# Antibody variants against a lactococcin 972 family bacteriocin

A tryptophan in a short loop between two strands is the landmark of this site on a lactococcin 972 family bacteriocin from Micrococcales. The binder is an antibody Fv. All structures and binding outcomes here are computed, not measured.

Target sequence: MNIRRTVAGVILALSLASSGGAAAMAASIVPAEGGVWNYGVSAGVHLYSDYFNQNKCHGTSTQNDWGSSSSPNVAANSWANNSQPTTKFQNNRAYYRVC

Starting Fv: VH: QVQLVQSGAEVKKPGASVKVSCKASGYTFTEFYLNWMRQAPGQGLEWMGWIHPPGGGTKYADKFQGRVTFTLDTSISTAYMELSRLRSDDTAVYYCARYNEKEYAFDYWGQGTLVTVSS VL: DVVMTQSPLSLPVTLGQPASISCRSSQSLDFYDDGSLLHWYLQKPGQSPQLLIYKASNRFSGVPDRFSGSGSGTDFTLKISRVEAEDVGVYYCMQNHQEPYTFGQGTKLEIK

Predicted starting complex, target first:
């Protein structure tokens, strides 16, 4: 599991184990900046990252061996949703950010 | 050497459909997203969406949702873009391009396919 | 949608002179700690676009070193230190930070 943070916001990158551990298929956490961050691999075909924050403008992103995808920045009290196709459980990353 | 070779120009009437092919060579087809763009005559570029070759998962720009379908035949390293219910403003050159995660960019493009929609 | 605004739209240049093209985005294109997802393409007459600069400042393989890119956030610049005849065409900036991916209007570079 790889975790990253940046100055403009918090980047949390979750690298699923190379053995494809089930623990990295889905997670739901409350980040330090607040809100609810949900990420994982759905049905083995979609890498997703969804972030809700009631107080701050925010966004979310994903990355896999094929590329990256990002949501727009959205206003407080909205979900930022993002997904991209994948066929691997390894080397997936999810990020959240606040503005 | 990476190469994307597209099917030839097409002339269609309004209301018809068109299917453009994009054959890849010089790289492992299943390791990269394939994207589709278009360019109306004398205009800029417009992104249409992408397809994930190993799984067949797609993402379409909202403007094309419901009218465009991306498919593939991985046995011949070929992707297809089908656009239905054609209108005159769908006249454009259509491009496929490989997305490379190393650059975060479209690094190689097909030669383009002119689709002309006229009555 | 992220709006990409290029300036100038028409750029006549004398051979051997420098050229500079500006691109501005309506939102930051910074992708966490991995740089800016802003890319420059050249479409030569009658050809498909070709990648010149990726992630704001990195030259793609085979691109001459007279091409350089700079910028971050919302403001980006492509420079050509000495324009050659083969540089004629339309230059596009493009962002893929967020969907839909969007291109600038294009800058047509011509030899005067």
């Amino acid at each position: 599991m790889n975790i990253r943070r940046t100055v403009a916001g918090v980047i949390l990158a979750l690298s699923l184990a190379s053995s494809g551990g089930a623990a990295a298929m889905a997670a739901s956490i409350v980040p330090a900046e607040g809100g609810v961050w949900n990420y994982g691999v759905s049905a083995g075909v979609h890498l997703y990252s969804d972030y809700f924050n009631q107080n701050k403008c925010h966004g979310t992103s994903t990355q896999n061996d094929w590329g990256s995808s990002s949501s727009p920045n959205v206003a407080a009290n909205s979900w930022a949703n993002n997904s991209q196709p994948t066929t691997k459980f390894q080397n997936n990353r999810a990020y959240y950010r606040v503005c | 050497q990476v190469q994307l070779v597209q099917s030839g120009a097409e002339v269609k009437k309004p209301g018809a459909s068109v299917k453009v092919s994009c054959k890849a060579s010089g790289y492992t087809f299943t390791e990269f997203y394939l994207n589709w763009m278009r360019q109306a005559p004398g205009q800029g570029l417009e992104w249409m969406g992408w397809i994930h070759p190993p799984g067949g998962g797609t993402k379409y720009a909202d403007k094309f949702q419901g009218r465009v379908t991306f498919t593939l035949d991985t046995s011949i390293s070929t992707a297809y873009m089908e656009l239905s219910r054609l209108r005159s403003d769908d006249t454009a050159v259509y491009y496929c391009a490989r997305y490379n995660e190393k650059e975060y960019a479209f690094d190689y493009w097909g030669q383009g396919t002119l689709v002309t929609v006229s009555s | 949608d992220v709006v990409m605004t290029q300036s100038p739209l028409s750029l006549p240049v004398t051979l051997g002179q420098p050229a500079s093209i500006s691109c501005r985005s309506s939102q930051s294109l910074d992708f966490y700690d991995d740089g800016s997802l802003l890319h420059w393409y050249l479409q030569k007459p009658g050809q498909s676009p070709q990648l010149l600069i990726y992630k704001a400042s990195n030259r793609f393989s085979g691109v001459p070193d007279r091409f350089s890119g700079s910028g971050s956030g919302t403001d980006f610049t492509l420079k050509i230190s000495r324009v050659e005849a083969e540089d004629v065409g339309v230059y596009y900036c493009m962002q893929n930070h967020q969907e839909p991916y969007t291109f600038g209007q294009g800058t047509k570079l011509e030899i005067k």

Numbering runs sequentially along each chain. Each mutant is compared with the parent sequence, meaning the best design so far, and swaps carry forward only where stated.

## 1. Light-chain His97Ile

In the model, His97Ile renders the binder far less sticky toward the target. The CDR-L3 histidine hydrogen-bonds through its backbone to target Ser70, while the mutant has no reliable pose. Isoleucine has the same backbone, so that bond alone does not explain the loss.

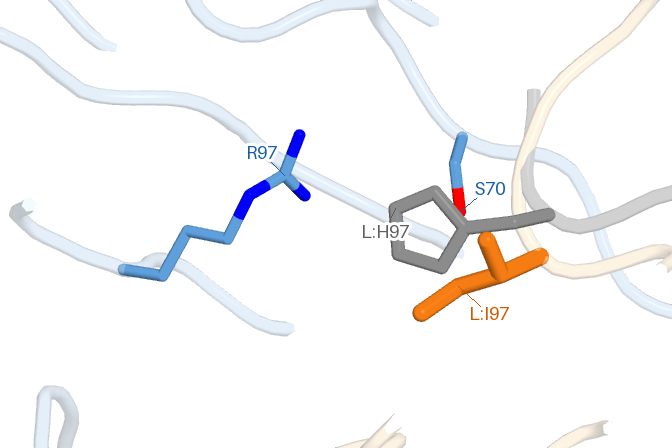
Light-chain His97Ile near target Ser70 and Arg97, with the old side chain gray, the new one orange and target residues blue. Each close-up shows one of several predicted models, with close polar atoms joined by dashes; a bond that most other predictions lack is treated as absent in the text.

## 2. Heavy-chain Phe32Lys and light-chain Tyr32Phe

The predicted interaction of the Phe32Lys, Tyr32Phe mutant loses much strength against the parent sequence. Heavy-chain Phe32 only grazes target Trp66, whereas light-chain Tyr32 hydrogen-bonds to target Ser61 and Arg97. No convincing complex forms. The missing hydroxyl is a plausible cause, but neither swap is tested alone.

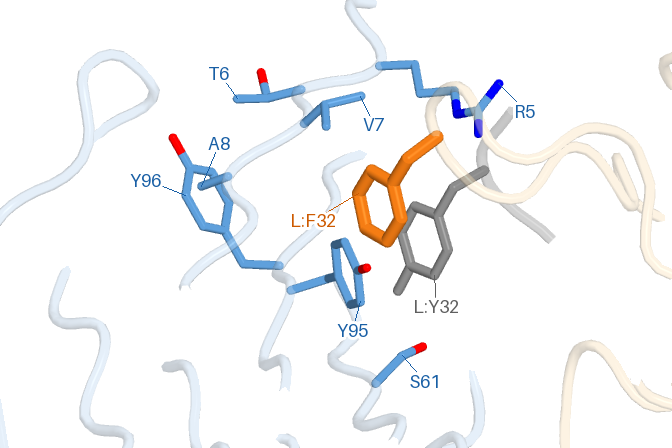
Light-chain Tyr32Phe near target Val7, Ser61 and Tyr95.

## 3. Heavy-chain Tyr33Leu

After Tyr33Leu, the binder is expected to hold the target far more loosely. This CDR-H1 tyrosine lies against target Trp66, Gly67 and Pro85 and hydrogen-bonds to Asn64, Gln84 and the Pro85 backbone. Leucine has neither ring nor hydroxyl, which may be why the mutant cannot be placed with confidence.

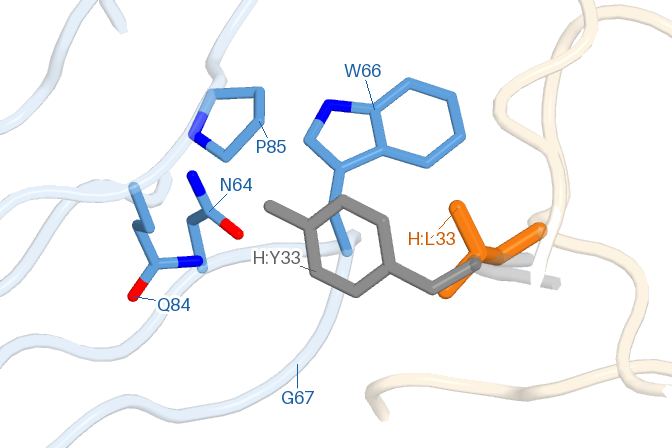
Heavy-chain Tyr33Leu near target Asn64, Trp66, Gln84 and Pro85.

## 4. Heavy-chain Gly57Glu

Gly57Glu makes the modelled binder much stickier and is carried forward. Glycine in CDR-H2 scarcely reaches target Pro85, while glutamate rests against it and target His46, hydrogen-bonding to the histidine. Filling this space with an acceptor probably drives the gain, although neighboring contacts also rearrange.

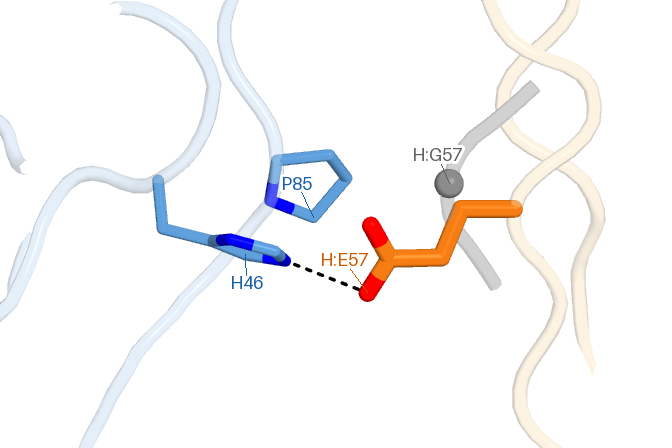
Heavy-chain Gly57Glu near target His46 and Pro85.

## 5. Heavy-chain Pro54Lys

The Pro54Lys mutant's computed interaction is far weaker than that of the parent sequence. Proline sits against target Trp66, and with lysine no dependable pose emerges. A compact, rigid ring may both shape CDR-H2 and suit the indole better than a flexible, charged chain.

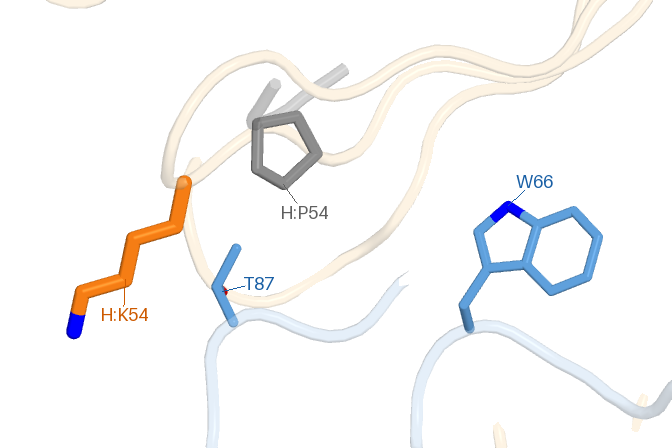
Heavy-chain Pro54Lys near target Trp66 and Thr87.

## 6. Heavy-chain Tyr33Phe

With Tyr33Phe, the predicted grip is far looser. The ring still meets target Trp66 and Pro85, but the hydrogen bond to target Gln84 goes, and light-chain Gln98 leaves target Pro72. The hydroxyl appears to matter, though not necessarily through that particular bond.

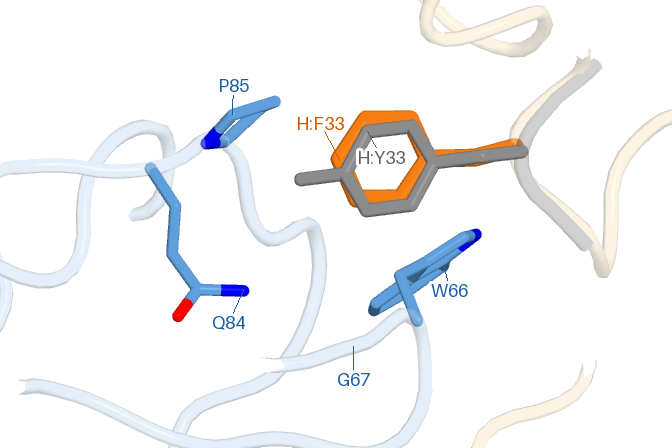
Heavy-chain Tyr33Phe near target Trp66, Gln84 and Pro85.

## 7. Heavy-chain Tyr33Phe and Pro54His

Together, Tyr33Phe and Pro54His leave the binder far less sticky in the prediction. Both original residues touch target Trp66, and the mutant has no trustworthy placement. Tyr33Phe is already costly alone, so the histidine's effect is unknown.

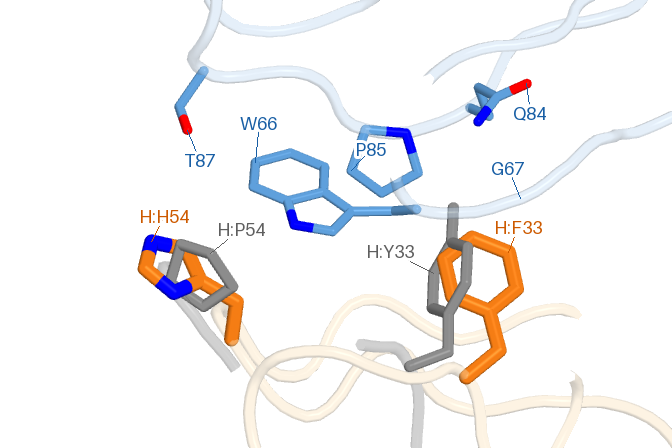
Heavy-chain Tyr33Phe and Pro54His near target Trp66, Pro85 and Thr87.

## 8. Heavy-chain Tyr104Phe

The Tyr104Phe mutant roughly keeps the predicted strength of the parent sequence, which stays unchanged. This CDR-H3 ring still covers target Gln63 and Ser68, so its hydrogen bond to Gln63 seems dispensable. Heavy-chain Tyr33 also loses its bond to target Gln84, suggesting that this bond alone does not explain mutant 6.

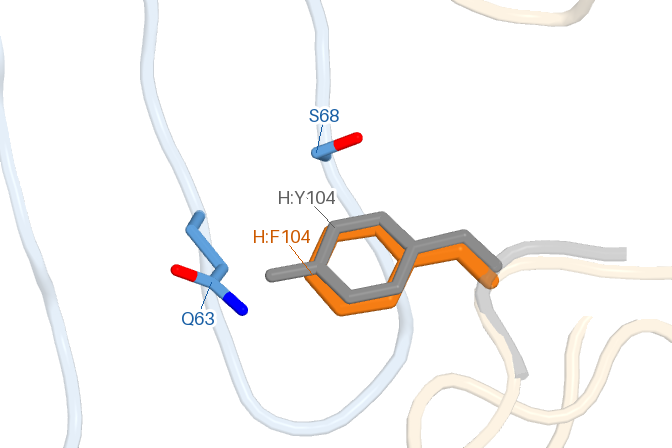
Heavy-chain Tyr104Phe near target Gln63 and Ser68.

## 9. Heavy-chain Tyr33Ile

After Tyr33Ile, the modelled binder holds on far more loosely. Isoleucine reaches target Trp66 but not Pro85 or Gln84, and heavy-chain Thr30 and Glu101 lose their contacts with Trp66. With leucine and phenylalanine also disfavored, the position seems to need tyrosine's full length and polar tip.

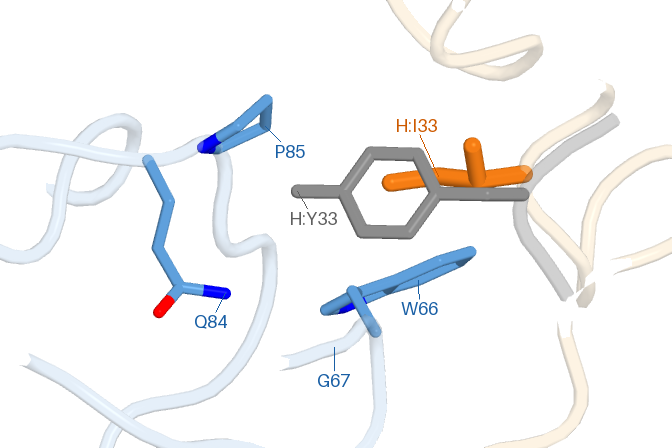
Heavy-chain Tyr33Ile near target Trp66, Gln84 and Pro85.

## 10. Heavy-chain His52Phe

His52Phe is predicted to make the binder stickier and joins the parent sequence. Phenylalanine keeps histidine's contacts with target Trp66 and Pro85 and extends to Thr86 and Thr87. The larger, less polar ring may cover these loops better. The gain comes even though heavy-chain Tyr33 loses its bond to target Gln84.

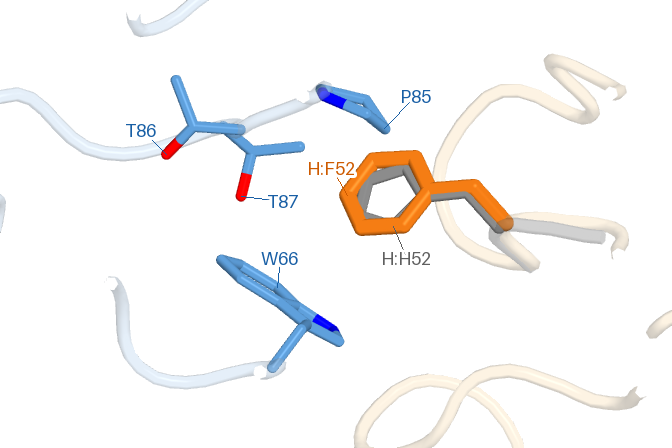
Heavy-chain His52Phe near target Trp66, Pro85, Thr86 and Thr87.

## 11. Heavy-chain Phe52Asn

The Phe52Asn mutant's computed interaction weakens sharply. Phenylalanine spans target Trp66 and Pro85 through Thr87, whereas asparagine yields no credible pose. A small polar amide probably cannot replace an aromatic face between these loops.

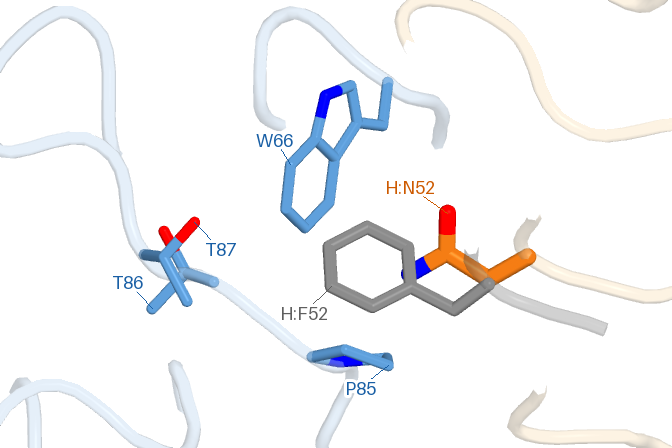
Heavy-chain Phe52Asn near target Trp66, Pro85, Thr86 and Thr87.

## 12. Heavy-chain Thr30Glu and light-chain Phe31Gln

After Thr30Glu and Phe31Gln, the expected hold is much looser. Heavy-chain position 30 keeps its backbone hydrogen bond to target Trp66. Light-chain position 31 retains target Tyr95 but loses Ser61 and Ser68, and the binder shifts. The contacts point toward the lost ring, although the swaps are not separated.

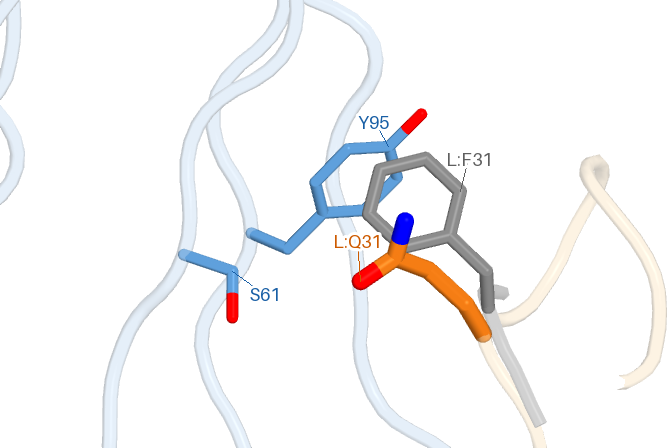
Light-chain Phe31Gln near target Ser61 and Tyr95, with the old binder laid onto the new pose.

## 13. Light-chain Asp30Asn

Asp30Asn leaves the modelled binder about as sticky as before and is not kept. Neither side chain makes lasting contact with the target, which probably explains why removing this CDR-L1 charge matters little.

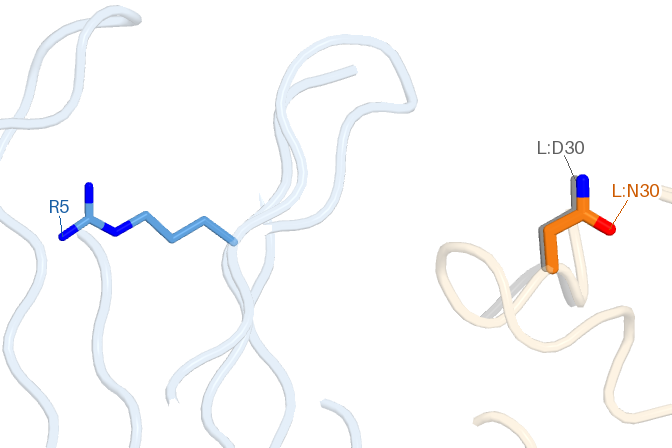
Light-chain Asp30Asn shown with target Arg5.

## 14. Heavy-chain Phe32His and Glu101Lys

The Phe32His, Glu101Lys mutant gains predicted strength over the parent sequence, and both swaps carry forward. Position 32 still only brushes target Trp66, while position 101 in CDR-H3 stays against target Asp65 and Trp66. Lysine may turn repulsion from Asp65 into attraction, but other contacts change too, and neither swap can be credited alone.

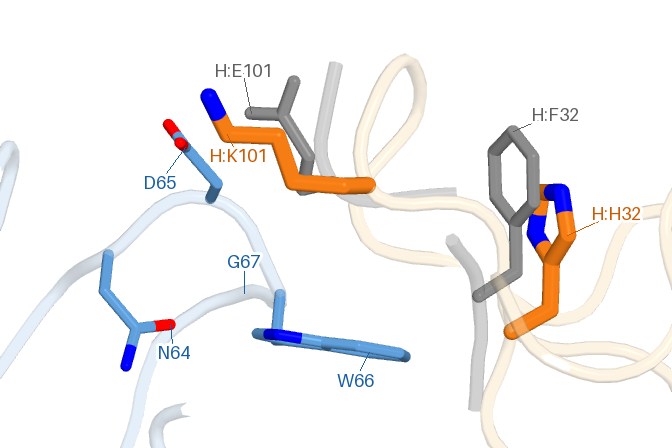
Heavy-chain Phe32His and Glu101Lys near target Asp65 and Trp66.

## 15. Light-chain Phe31Leu

After Phe31Leu, the binder is predicted to hold on more loosely. Phenylalanine lies across target Ser61, Gln63, Ser68 and Tyr95, whereas leucine only skims the surface. Neighboring light-chain Tyr32 loses its hydrogen bonds to target Ser61 and Arg97, suggesting that the flat ring also helps seat CDR-L1.

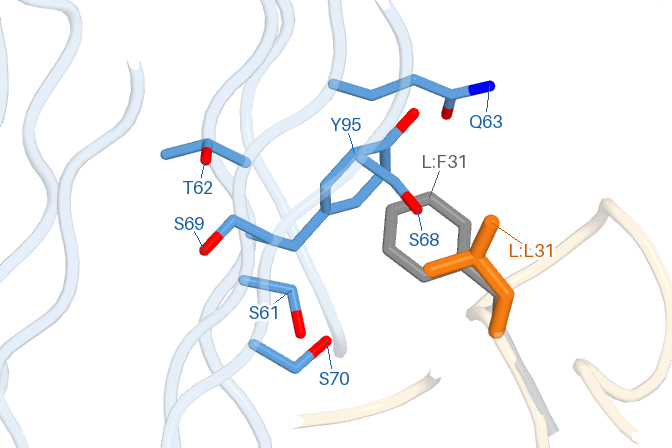
Light-chain Phe31Leu near target Ser61, Gln63, Ser68 and Tyr95.

## 16. Heavy-chain Phe52His

Phe52His makes little difference to computed stickiness, so phenylalanine stays. Histidine keeps target Trp66 and Pro85 but gives up Thr87, while heavy-chain Tyr33 regains Pro85. The advantage of phenylalanine in mutant 10 may therefore depend on its surroundings, with either ring serving here.

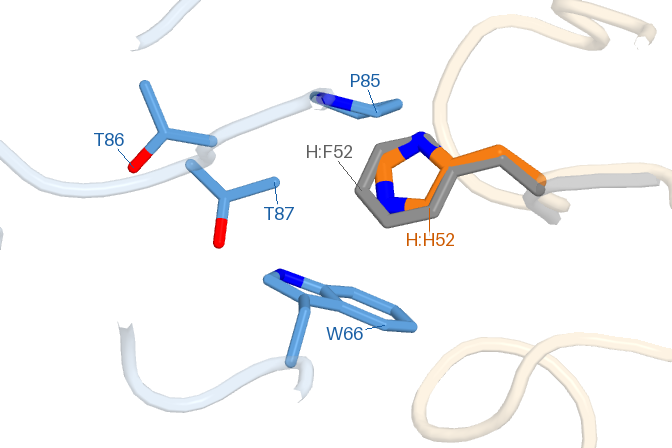
Heavy-chain Phe52His near target Trp66, Pro85 and Thr87.

## 17. Light-chain Phe31His

The Phe31His mutant's modelled interaction falls far below that of the parent sequence. Phenylalanine's broad contact shrinks to a faint touch on target Ser61, the binder moves, and heavy-chain Tyr104 loses target Gln63 and Gly67. Together with the leucine and glutamine mutants, this suggests a need for a ring that is both broad and nonpolar.

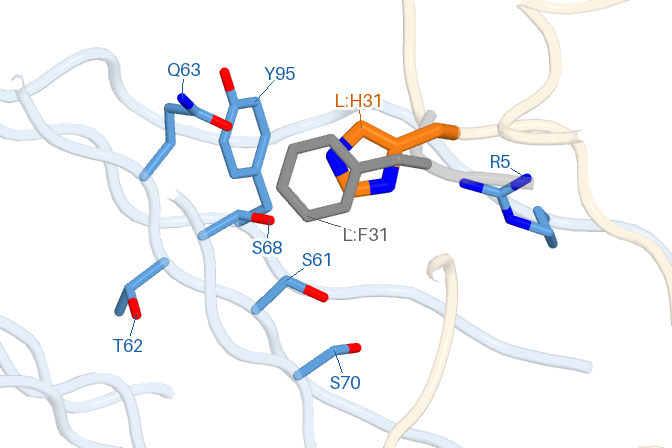
Light-chain Phe31His near target Ser61, Gln63, Ser68 and Tyr95.

## 18. Light-chain Asp33Pro

With Asp33Pro, the predicted hold is far looser. Aspartate touches target Ile11, while proline meets target Tyr95 instead. Light-chain Phe31 loses that tyrosine, and light-chain Tyr32 loses its hydrogen bond to target Ser61. Proline's constrained backbone may distort CDR-L1.

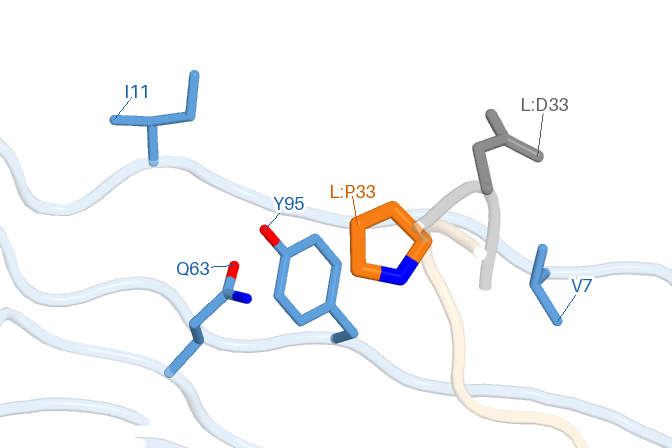
Light-chain Asp33Pro near target Ile11 and Tyr95.

## The best design

The best design carries heavy-chain Phe32His, His52Phe, Gly57Glu and Glu101Lys with an unchanged light chain. It has a confidently modelled interface and is predicted to bind far better than the start.

Final Fv: VH: QVQLVQSGAEVKKPGASVKVSCKASGYTFTEHYLNWMRQAPGQGLEWMGWIFPPGGETKYADKFQGRVTFTLDTSISTAYMELSRLRSDDTAVYYCARYNKKEYAFDYWGQGTLVTVSS VL: DVVMTQSPLSLPVTLGQPASISCRSSQSLDFYDDGSLLHWYLQKPGQSPQLLIYKASNRFSGVPDRFSGSGSGTDFTLKISRVEAEDVGVYYCMQNHQEPYTFGQGTKLEIK

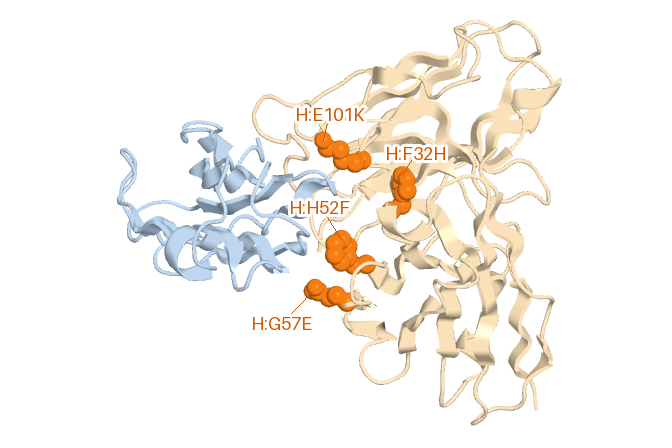
The whole final complex, with the target pale blue, the binder pale orange and side chains that differ from the start as orange spheres.

## What this target wants

Around target Trp66 and Pro85, the predictions favor a cluster of rings: heavy-chain Tyr33 with its hydroxyl, Pro54, and phenylalanine or histidine at position 52. They also favor heavy-chain Glu57 reaching target His46. Heavy-chain Lys101 beside target Asp65 is supported only together with heavy-chain His32.

On the target's strands, the predictions favor light-chain Phe31 as a flat nonpolar cover, probably helped by light-chain Tyr32 bonding to target Ser61 and Arg97. Light-chain His97 is preferred to isoleucine, for unclear reasons. The heavy-chain Tyr104 hydroxyl and the light-chain Asp30 charge appear optional.

The predictions argue against replacing the key aromatic residues with aliphatic or small polar ones, putting lysine at heavy-chain position 54, or putting proline at light-chain position 33.